Side-chain recognition between an antibody Fv and ribosomal protein uS8

A surface of mixed charge poses a problem of placement, because a side chain that suits one patch may be repelled by the next. The site considered here, on the bacterial small ribosomal subunit protein uS8, spreads acidic and basic residues across helix, strand and loop. All structures and outcomes below come from a structure prediction model, not from measurement, and real binding may differ.

The target sequence is: MMTDPISDMLARIRNAALARHDRAEMPHSHVKQHIAAVLKAEGFLDDVRVSEGEGRKTLTLVMRYGRDRASAIDGVRRISAPGRRVYVRFDRIPRVRSGMGISILSTSRGVMTDRQAREQRVGGELLCEVW

The starting antibody Fv is: VH: EVQLVQSGAEVKKPGSSVKVSCKASGYNFLRYTISWVRQAPGQGLEWMGEIEVEKGKAYYAQKFQGRVTITADESTSTAYMELSSLRSEDTAVYYCARGPKDSDYLLYWGQGTLVTVSS VL: NFMLTQPHSVSESPGKTVTISCTRSSGSITSSTVQWYQQRPGSAPTTVIYRDSIRPSGVPDRFSGSIDSSSNSASLTISGLKTEDEADYYCQSYDSSFKTLVFGGGTKLTVL

Predicted starting complex, target first:
């Protein structure tokens, strides 16, 4: 059914931000949870929650808005996708919005930001960008 | 896990200064603000000021303008609050607390630092 | 600055429901969000409600927050009271004119 769960996650985030919803919900997966944890740590989300009901796990992202009601997330973009994976060395990770945003990588040392990957000198799959 | 760990209790004489530290972990220190809130014995909570860590820009409550300095050290993920010209009424527990940048709420609190100003 | 007025104390029996009010003296309660903090004796405050009605992770759903524009007030409601809920509770909002956080005076909740 779903061919790219990360693209689905990003679309749900974008739609929640545009509609100014308090939350974005989606089916849980470990990769989505790790991506969400990075977004929370980087100040793009207020909270990340996992709940279970009817034998299914749900990932809930608590959206963040400022005093002007603007979403903390201006945009999201899927980079690596099924059928066309994108891998980068730590020294070739592009900057997002001249450092104003982040990219999120899947590496041998876990899911992390472009800054963390450079610091740890690890490359990986470039999953998405968020600004 | 977000943690804010503050420096230990201090005893100070009137007219001196105190500098309280607040070490943050579990998040990107640059992406949030650190507020300072104090509580005198038997009294309520009083906001002193905050720092936008990324910009290094601090904002102060009018009551404390000129006596308080709030700073941050990115390399150690530590915020500081320095209060000068101490008086006995400055005896209080001082808390740091984290809020999102450009927001009006606090989600995580430090354990508090008792500062006693004895004459 | 505006003031946030809370009752000095409230009490109720275990299992019952209590509501703590927070009334804003000037300007609209809806011009900024309202937060609620719990402080047990000898401990740091913890956040039980922010942005009027949102619970942080780990806060039981028996805690709820609401806004009443007609009385210019916010309320913290705690249902199914437990002895561990005995604490001081502070509301808080933001004063955009002075760019400060404003706390209410606090309410001592006693669970009898």
């Amino acid at each position: 059914m779903m061919t790219d769960p990360i693209s689905d996650m990003l679309a749900r985030i974008r739609n929640a931000a545009l509609a100014r919803h308090d939350r974005a919900e989606m089916p849980h997966s470990h990769v989505k949870q790790h991506i969400a944890a990075v977004l929370k740590a980087e100040g793009f989300l207020d909270d990340v929650r996992v709940s279970e009901g009817e034998g299914r796990k749900t990932l809930t992202l608590v959206m963040r808005y400022g005093r002007d009601r603007a979403s903390a997330i201006d945009g999201v973009r899927r980079i690596s996708a099924p059928g066309r994976r994108v891998y980068v060395r730590f020294d070739r990770i592009p900057r997002v919005r001249s450092g104003m945003g982040i990219s999120i990588l899947s590496t041998s040392r876990g899911v992390m930001t472009d800054r963390q990957a450079r610091e740890q000198r690890v490359g990986g799959e470039l999953l998405c960008e968020v600004w | 896990e977000v943690q804010l760990v503050q420096s230990g209790a201090e005893v100070k004489k009137p007219g001196s200064s105190v500098k309280v530290s607040c070490k943050a972990s579990g998040y990107n220190f640059l992406r949030y603000t650190i507020s300072w809130v104090r509580q005198a014995p038997g009294q309520g909570l009083e906001w002193m000021g905050e720092i936008e860590v990324e910009k290094g820009k601090a904002y102060y409550a009018q009551k404390f303008q000129g006596r308080v300095t709030i700073t941050a050290d990115e390399s150690t993920s530590t915020a500081y609050m320095e209060l000068s010209s101490l008086r006995s009424e400055d005896t209080a527990v001082y808390y740091c607390a984290r809020g999102p940048k450009d927001s009006d709420y606090l989600l995580y609190w430090g354990q508090g630092t008792l500062v006693t100003v004895s004459s | 600055n505006f003031m946030l007025t809370q009752p000095h104390s409230v009490s109720e029996s275990p299992g019952k429901t209590v509501t703590i009010s927070c009334t804003r003296s000037s300007g609209s309660i809806t011009s900024s969000t309202v937060q609620w903090y719990q402080q047990r004796p000898g401990s740091a405050p913890t956040t039980v409600i922010y942005r009027d009605s949102i619970r942080p992770s780990g806060v039981p759903d028996r805690f709820s927050g609401s806004i009443d524009s007609s009385s210019n007030s916010a309320s913290l409601t705690i249902s199914g009271l437990k002895t561990e809920d005995e604490a001081d509770y502070y509301c808080q909002s933001y004063d955009s004119s002075f760019k400060t956080l404003v706390f209410g005076g606090g309410t001592k909740l006693t669970v009898l």

Numbering runs sequentially along each chain and follows no antibody scheme. Antibody residues are marked heavy or light. Each candidate is made from, and compared with, the baseline, meaning the best design so far.

1. Lysine in place of heavy Asp102, in CDR-H3, is predicted to weaken binding. The aspartate holds target Arg67 through a salt bridge and a hydrogen bond between backbones, while the lysine variant cannot be placed with confidence. Bringing two positive charges together is a plausible cause.

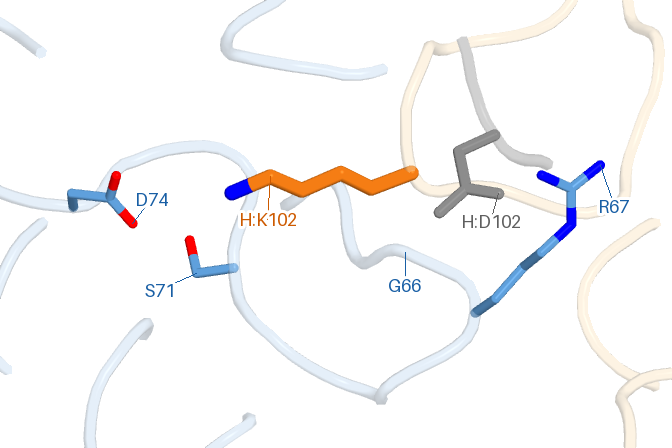
Lysine in place of heavy Asp102, with the old side chain gray, the new one orange, and target Gly66, Arg67, Ser71 and Asp74 blue. Each close-up shows one of several predicted models, with close polar atoms joined by dashes; the discussion ignores those that don't recur across predictions.

2. Glutamate in place of heavy Asp102, with tyrosine in place of light Arg55 in CDR-L2, is predicted to be harmless but no real gain. The glutamate only grazes target Arg67, and the tyrosine keeps the backbone hydrogen bond to target Arg49. Heavy Lys101 loses its backbone hydrogen bond to target Arg64, and heavy Tyr105 its packing against target Asp46. The two substitutions may offset each other, and neither is kept.

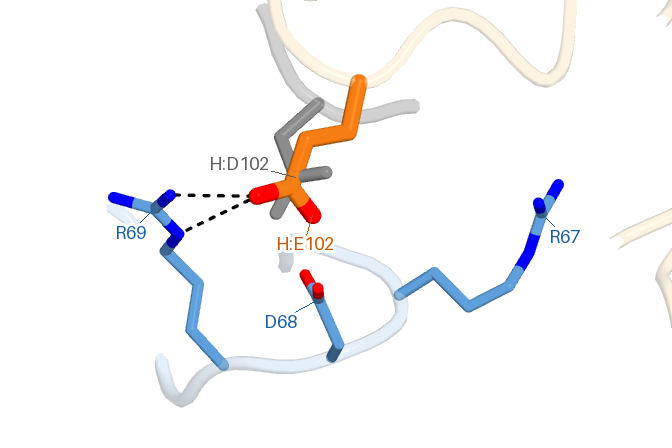
Glutamate in place of heavy Asp102, beside target Arg67, Asp68 and Arg69.

3. With isoleucine in place of heavy Asn28 in CDR-H1 and arginine in place of heavy Pro100 in CDR-H3, computed binding goes down sharply. The asparagine hydrogen-bonds to target Glu42 and the backbone of target Ala41, and the proline rests against target Arg64. No reliable pose emerges for the variant. Losing the amide or setting arginine beside arginine could each be responsible.

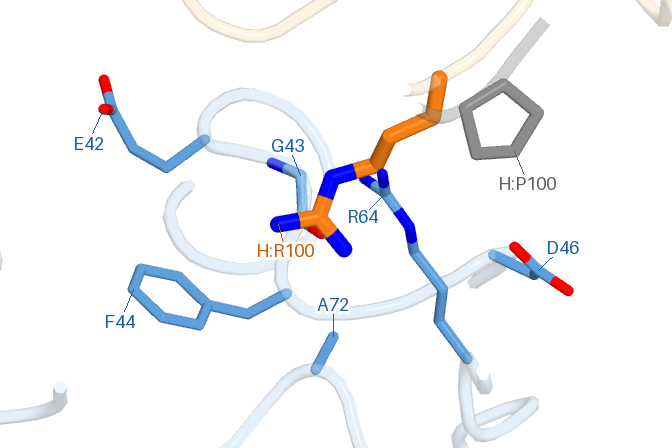
Arginine in place of heavy Pro100, laid onto the earlier design's pose near target Glu42, Asp46 and Arg64.

4. Aspartate in place of heavy Pro100, alone, is predicted to be very harmful. An acid might seem a natural partner for target Arg64, yet the model finds no convincing complex. Proline's compact ring and its restraint on the loop probably matter more here than complementary charge.

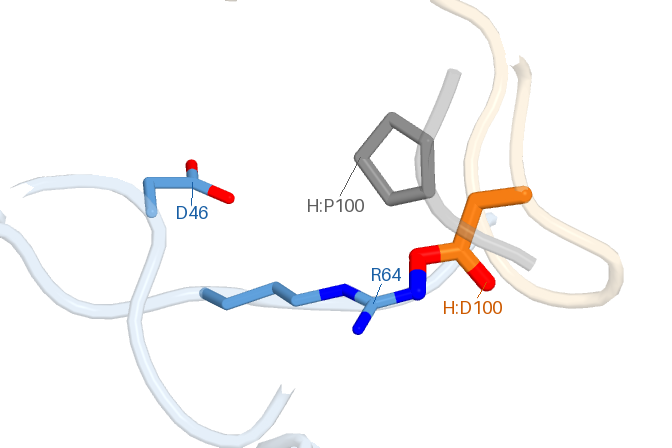
Aspartate in place of heavy Pro100, with target Asp46 and Arg64.

5. Glutamine in place of light Arg55 is predicted to strengthen binding. The backbone hydrogen bond to target Arg49 persists, and heavy Asp102 loses its salt bridge to target Arg67, so the contacts do not explain the gain. Removing a positive charge near target Arg49 may contribute. This candidate becomes the baseline.

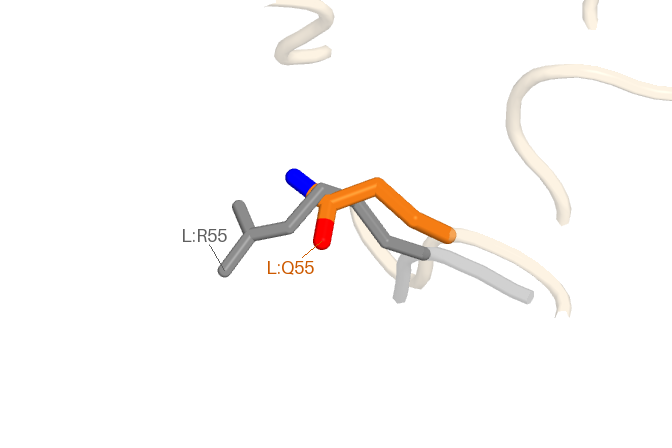
Glutamine in place of light Arg55, with no target residue close enough to be drawn.

6. Tryptophan in place of heavy Tyr108, in CDR-H3, makes the antibody less likely to bind, by the model. Both rings make only marginal contact with target Lys40, which leaves the cause unclear. The added bulk or the missing hydroxyl may be unfavorable.

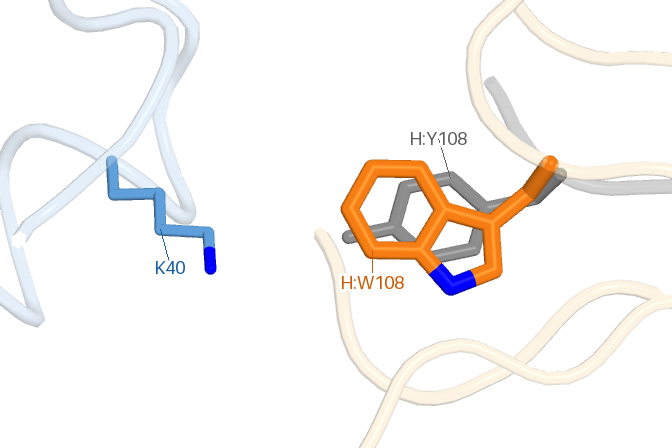
Tryptophan in place of heavy Tyr108, near target Lys40.

7. Glutamine in place of heavy Tyr32, in CDR-H1, is predicted to diminish binding. Tyrosine lies against target Gly43 and hydrogen-bonds to the backbone of target Lys40, whereas glutamine makes no lasting contact. Heavy Tyr27 picks up contact with target Lys40, and heavy Arg31 with target Phe44 and the Glu42 backbone, but these apparently cannot make up for the lost ring.

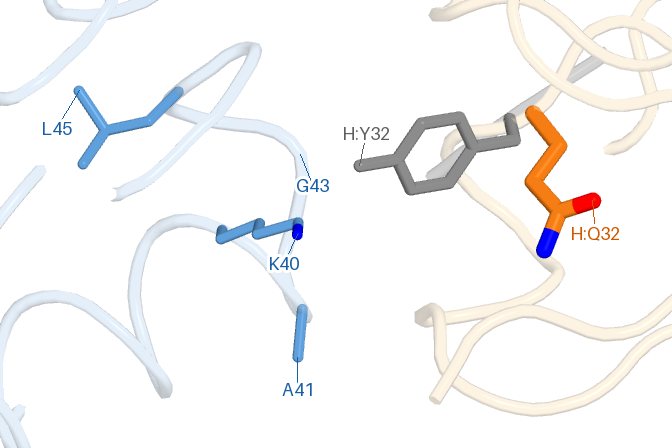
Glutamine in place of heavy Tyr32, with target Lys40, Ala41, Gly43 and Leu45.

8. Threonine in place of heavy Arg31, also in CDR-H1, sends computed binding far down. Arginine lies along target Glu42 and forms a salt bridge with it, and without it the pose is uncertain. Threonine presumably lacks both the reach and the charge to engage that carboxylate.

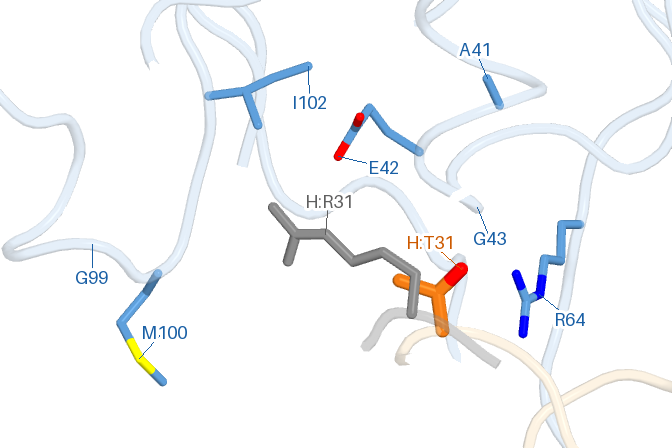
Threonine in place of heavy Arg31, among target residues including Glu42, Arg64, Met100 and Ile102.

9. Glutamate in place of heavy Tyr32 is predicted to weaken binding greatly. The ring that meets target Lys40 and Gly43 is again removed, and this time no dependable complex results. Beyond the lost packing, a carboxylate is probably poorly suited to the backbone carbonyls at the end of the target helix.

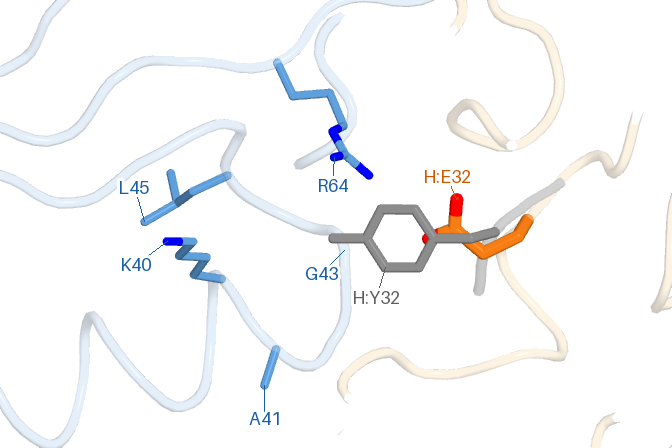
Glutamate in place of heavy Tyr32, with target Lys40, Ala41, Gly43, Leu45 and Arg64.

10. With threonine in place of light Arg51, in CDR-L2, the antibody is far less likely to bind, by the model. The arginine forms salt bridges with target Asp22 and Asp46 and a hydrogen bond to the backbone of target Met63. A short, neutral side chain cannot span these groups, which may be why the variant has no well-defined pose.

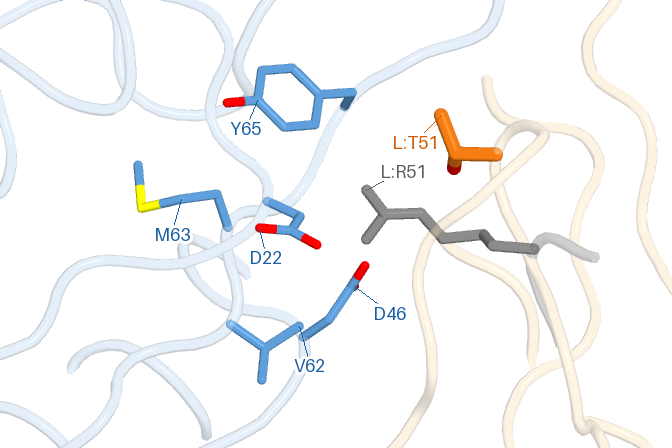
Threonine in place of light Arg51, with target Asp22, Asp46, Val62, Met63 and Tyr65.

11. Lysine in place of light Ser53 in CDR-L2, together with phenylalanine in place of light Tyr94 in CDR-L3, is predicted to boost binding. Serine has no stable partner, but lysine reaches target Asp22 to form a salt bridge. Phenylalanine packs against target Arg67 as tyrosine does. Light Tyr50 also gains packing against target Asp46, and light Ser57 a backbone hydrogen bond to target Asp47. The new charge pair is an appealing explanation, although neither substitution is tested alone. Both enter the baseline.

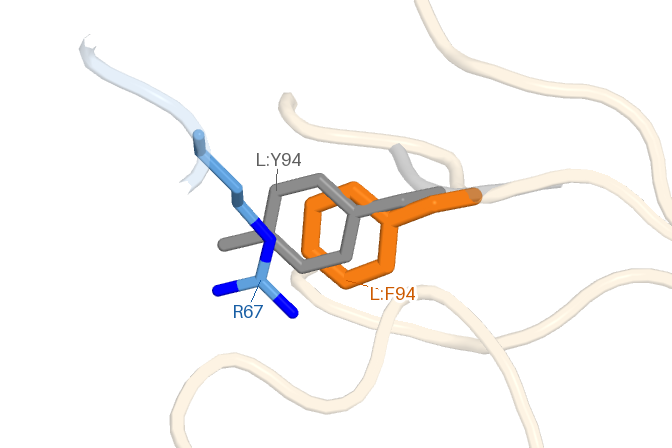
Phenylalanine in place of light Tyr94, beside target Arg67.

12. Arginine in place of heavy Leu107, in CDR-H3, is predicted to be severely harmful. Leucine only brushes target Asp46, and arginine, despite its opposite charge, yields no trustworthy pose. So slight a contact does not account for the loss. The leucine may instead support the antibody's own loop structure.

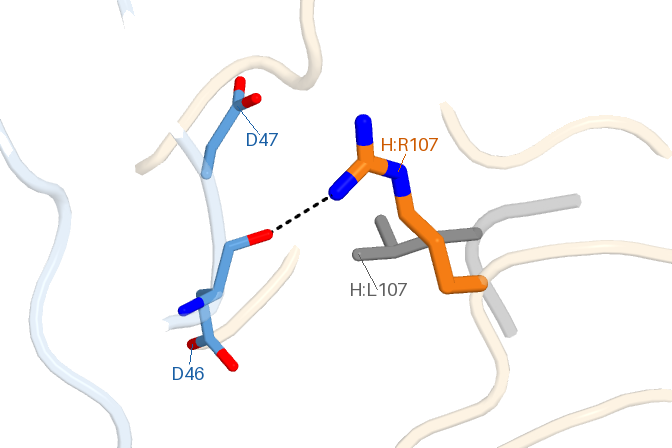
Arginine in place of heavy Leu107, near target Asp46 and Asp47.

13. With glutamate in place of heavy Leu30, in CDR-H1, computed binding goes down steeply. Leucine has no consistent target contact and the variant's placement is unresolved, so the contacts offer no explanation. An added acid might disturb a loop that must approach target Glu42.

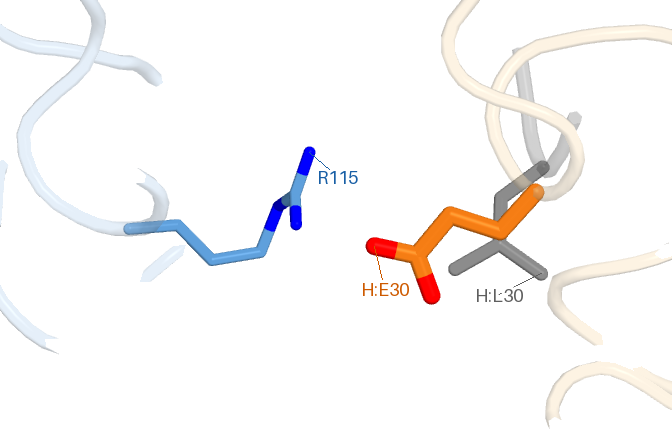
Glutamate in place of heavy Leu30, with target Arg115.

14. Phenylalanine in place of heavy Tyr27 in CDR-H1, combined with tryptophan in place of heavy Pro100, is predicted to diminish binding greatly. Phenylalanine keeps little of the tyrosine's packing against target Ala41. Tryptophan touches target Gly43 and Ala72 as well as Arg64, but heavy Arg98 now sits close to that same target arginine. Repulsion or loop distortion may outweigh the wider contact, though the effects of the two substitutions cannot be separated.

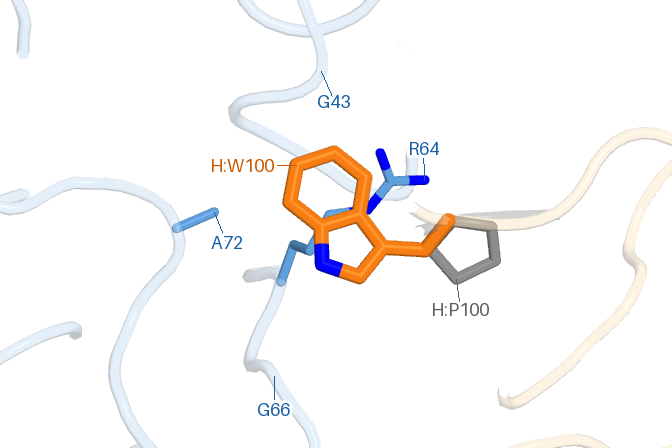
Tryptophan in place of heavy Pro100, with target Gly43, Arg64, Gly66 and Ala72.

15. Glutamine in place of light Phe94 is predicted to weaken binding by a wide margin. It still packs against target Arg67 and even adds a hydrogen bond to it, so the contacts alone would suggest otherwise. A flat aromatic face, which tyrosine and phenylalanine share, probably suits this arginine better than a flexible amide does.

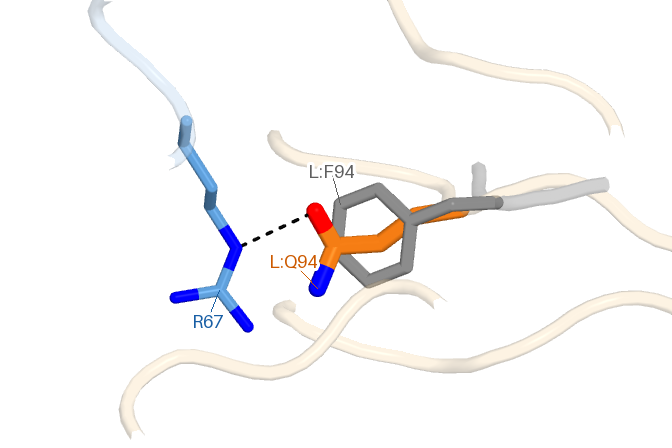
Glutamine in place of light Phe94, beside target Arg67.

16. Phenylalanine in place of heavy Tyr32 is predicted to be helpful. The hydrogen bond to the backbone of target Lys40 disappears, while packing extends from target Gly43 to Ala41 and Glu42. Taken with the glutamine and glutamate candidates, this suggests that the position needs its ring, which settles more closely without the hydroxyl. The substitution joins the baseline.

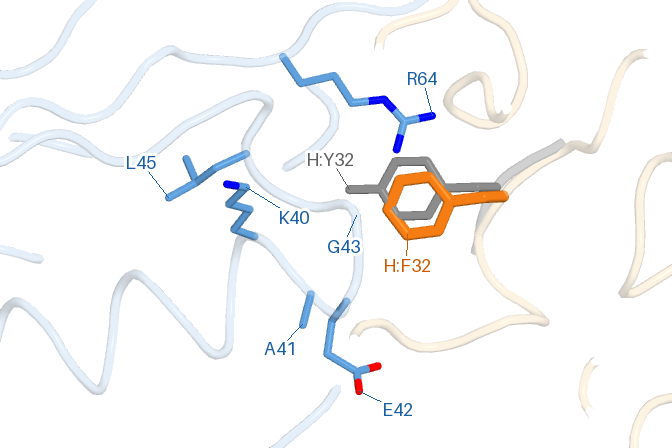
Phenylalanine in place of heavy Tyr32, among target residues including Lys40, Ala41, Glu42 and Gly43.

17. Arginine in place of light Tyr50, a framework residue, leaves the antibody much less likely to bind, by the model. Tyrosine rests against target Asp46, and the variant cannot be positioned reliably. That aspartate already pairs with light Arg51, so a second arginine may crowd positive charge together while giving up the ring's packing.

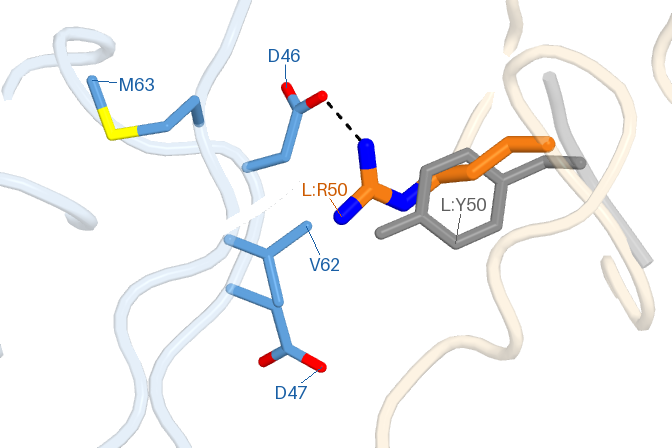
Arginine in place of light Tyr50, with target Asp46, Asp47, Val62 and Met63.

The best design overall is candidate 16, which carries heavy Phe32 with light Lys53, Gln55 and Phe94. It is predicted to bind far better than the start, and its interface is modelled with confidence.

Its sequence is: VH: EVQLVQSGAEVKKPGSSVKVSCKASGYNFLRFTISWVRQAPGQGLEWMGEIEVEKGKAYYAQKFQGRVTITADESTSTAYMELSSLRSEDTAVYYCARGPKDSDYLLYWGQGTLVTVSS VL: NFMLTQPHSVSESPGKTVTISCTRSSGSITSSTVQWYQQRPGSAPTTVIYRDKIQPSGVPDRFSGSIDSSSNSASLTISGLKTEDEADYYCQSFDSSFKTLVFGGGTKLTVL

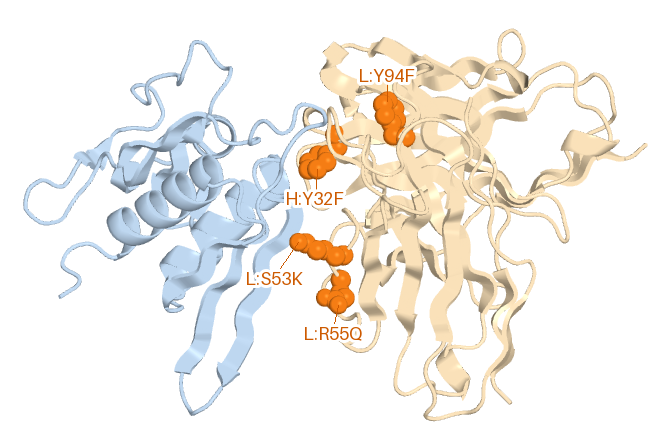
The whole final complex, with the target pale blue, the antibody pale orange, and side chains that differ from the start as orange spheres.

The predictions favor a binder that meets each part of this site with its own chemistry. At the helix end, from target Lys40 to Gly43, they favor aromatic packing, with phenylalanine preferred at heavy 32 and heavy Tyr27 alongside. Target Glu42 takes an amide from heavy Asn28 and a long, positive side chain from heavy Arg31, while heavy Tyr108 hydrogen-bonds to target Lys40.

Along the basic loop bearing target Arg64 and Arg67, they favor proline at heavy 100, backbone hydrogen bonds from heavy 101 to 103, and an aromatic ring at light 94. Heavy 102 fares better acidic than basic, although heavy Asp104 supplies the final salt bridge to target Arg67.

At the acidic patch of target Asp22 and Asp46, they favor positive charge from light Arg51, probably aided by light Lys53, with the rings of light Tyr50 and heavy Tyr105 against target Asp46. At light 55, where the hydrogen bond runs through the backbone, glutamine is preferred to arginine.

The predictions disfavor trading aromatic rings for flexible polar side chains, shortening the arginines that form salt bridges, and placing charges at heavy Leu30, Pro100 or Leu107. An opposite charge nearby on the target is not sufficient reason to replace a residue that may be providing shape.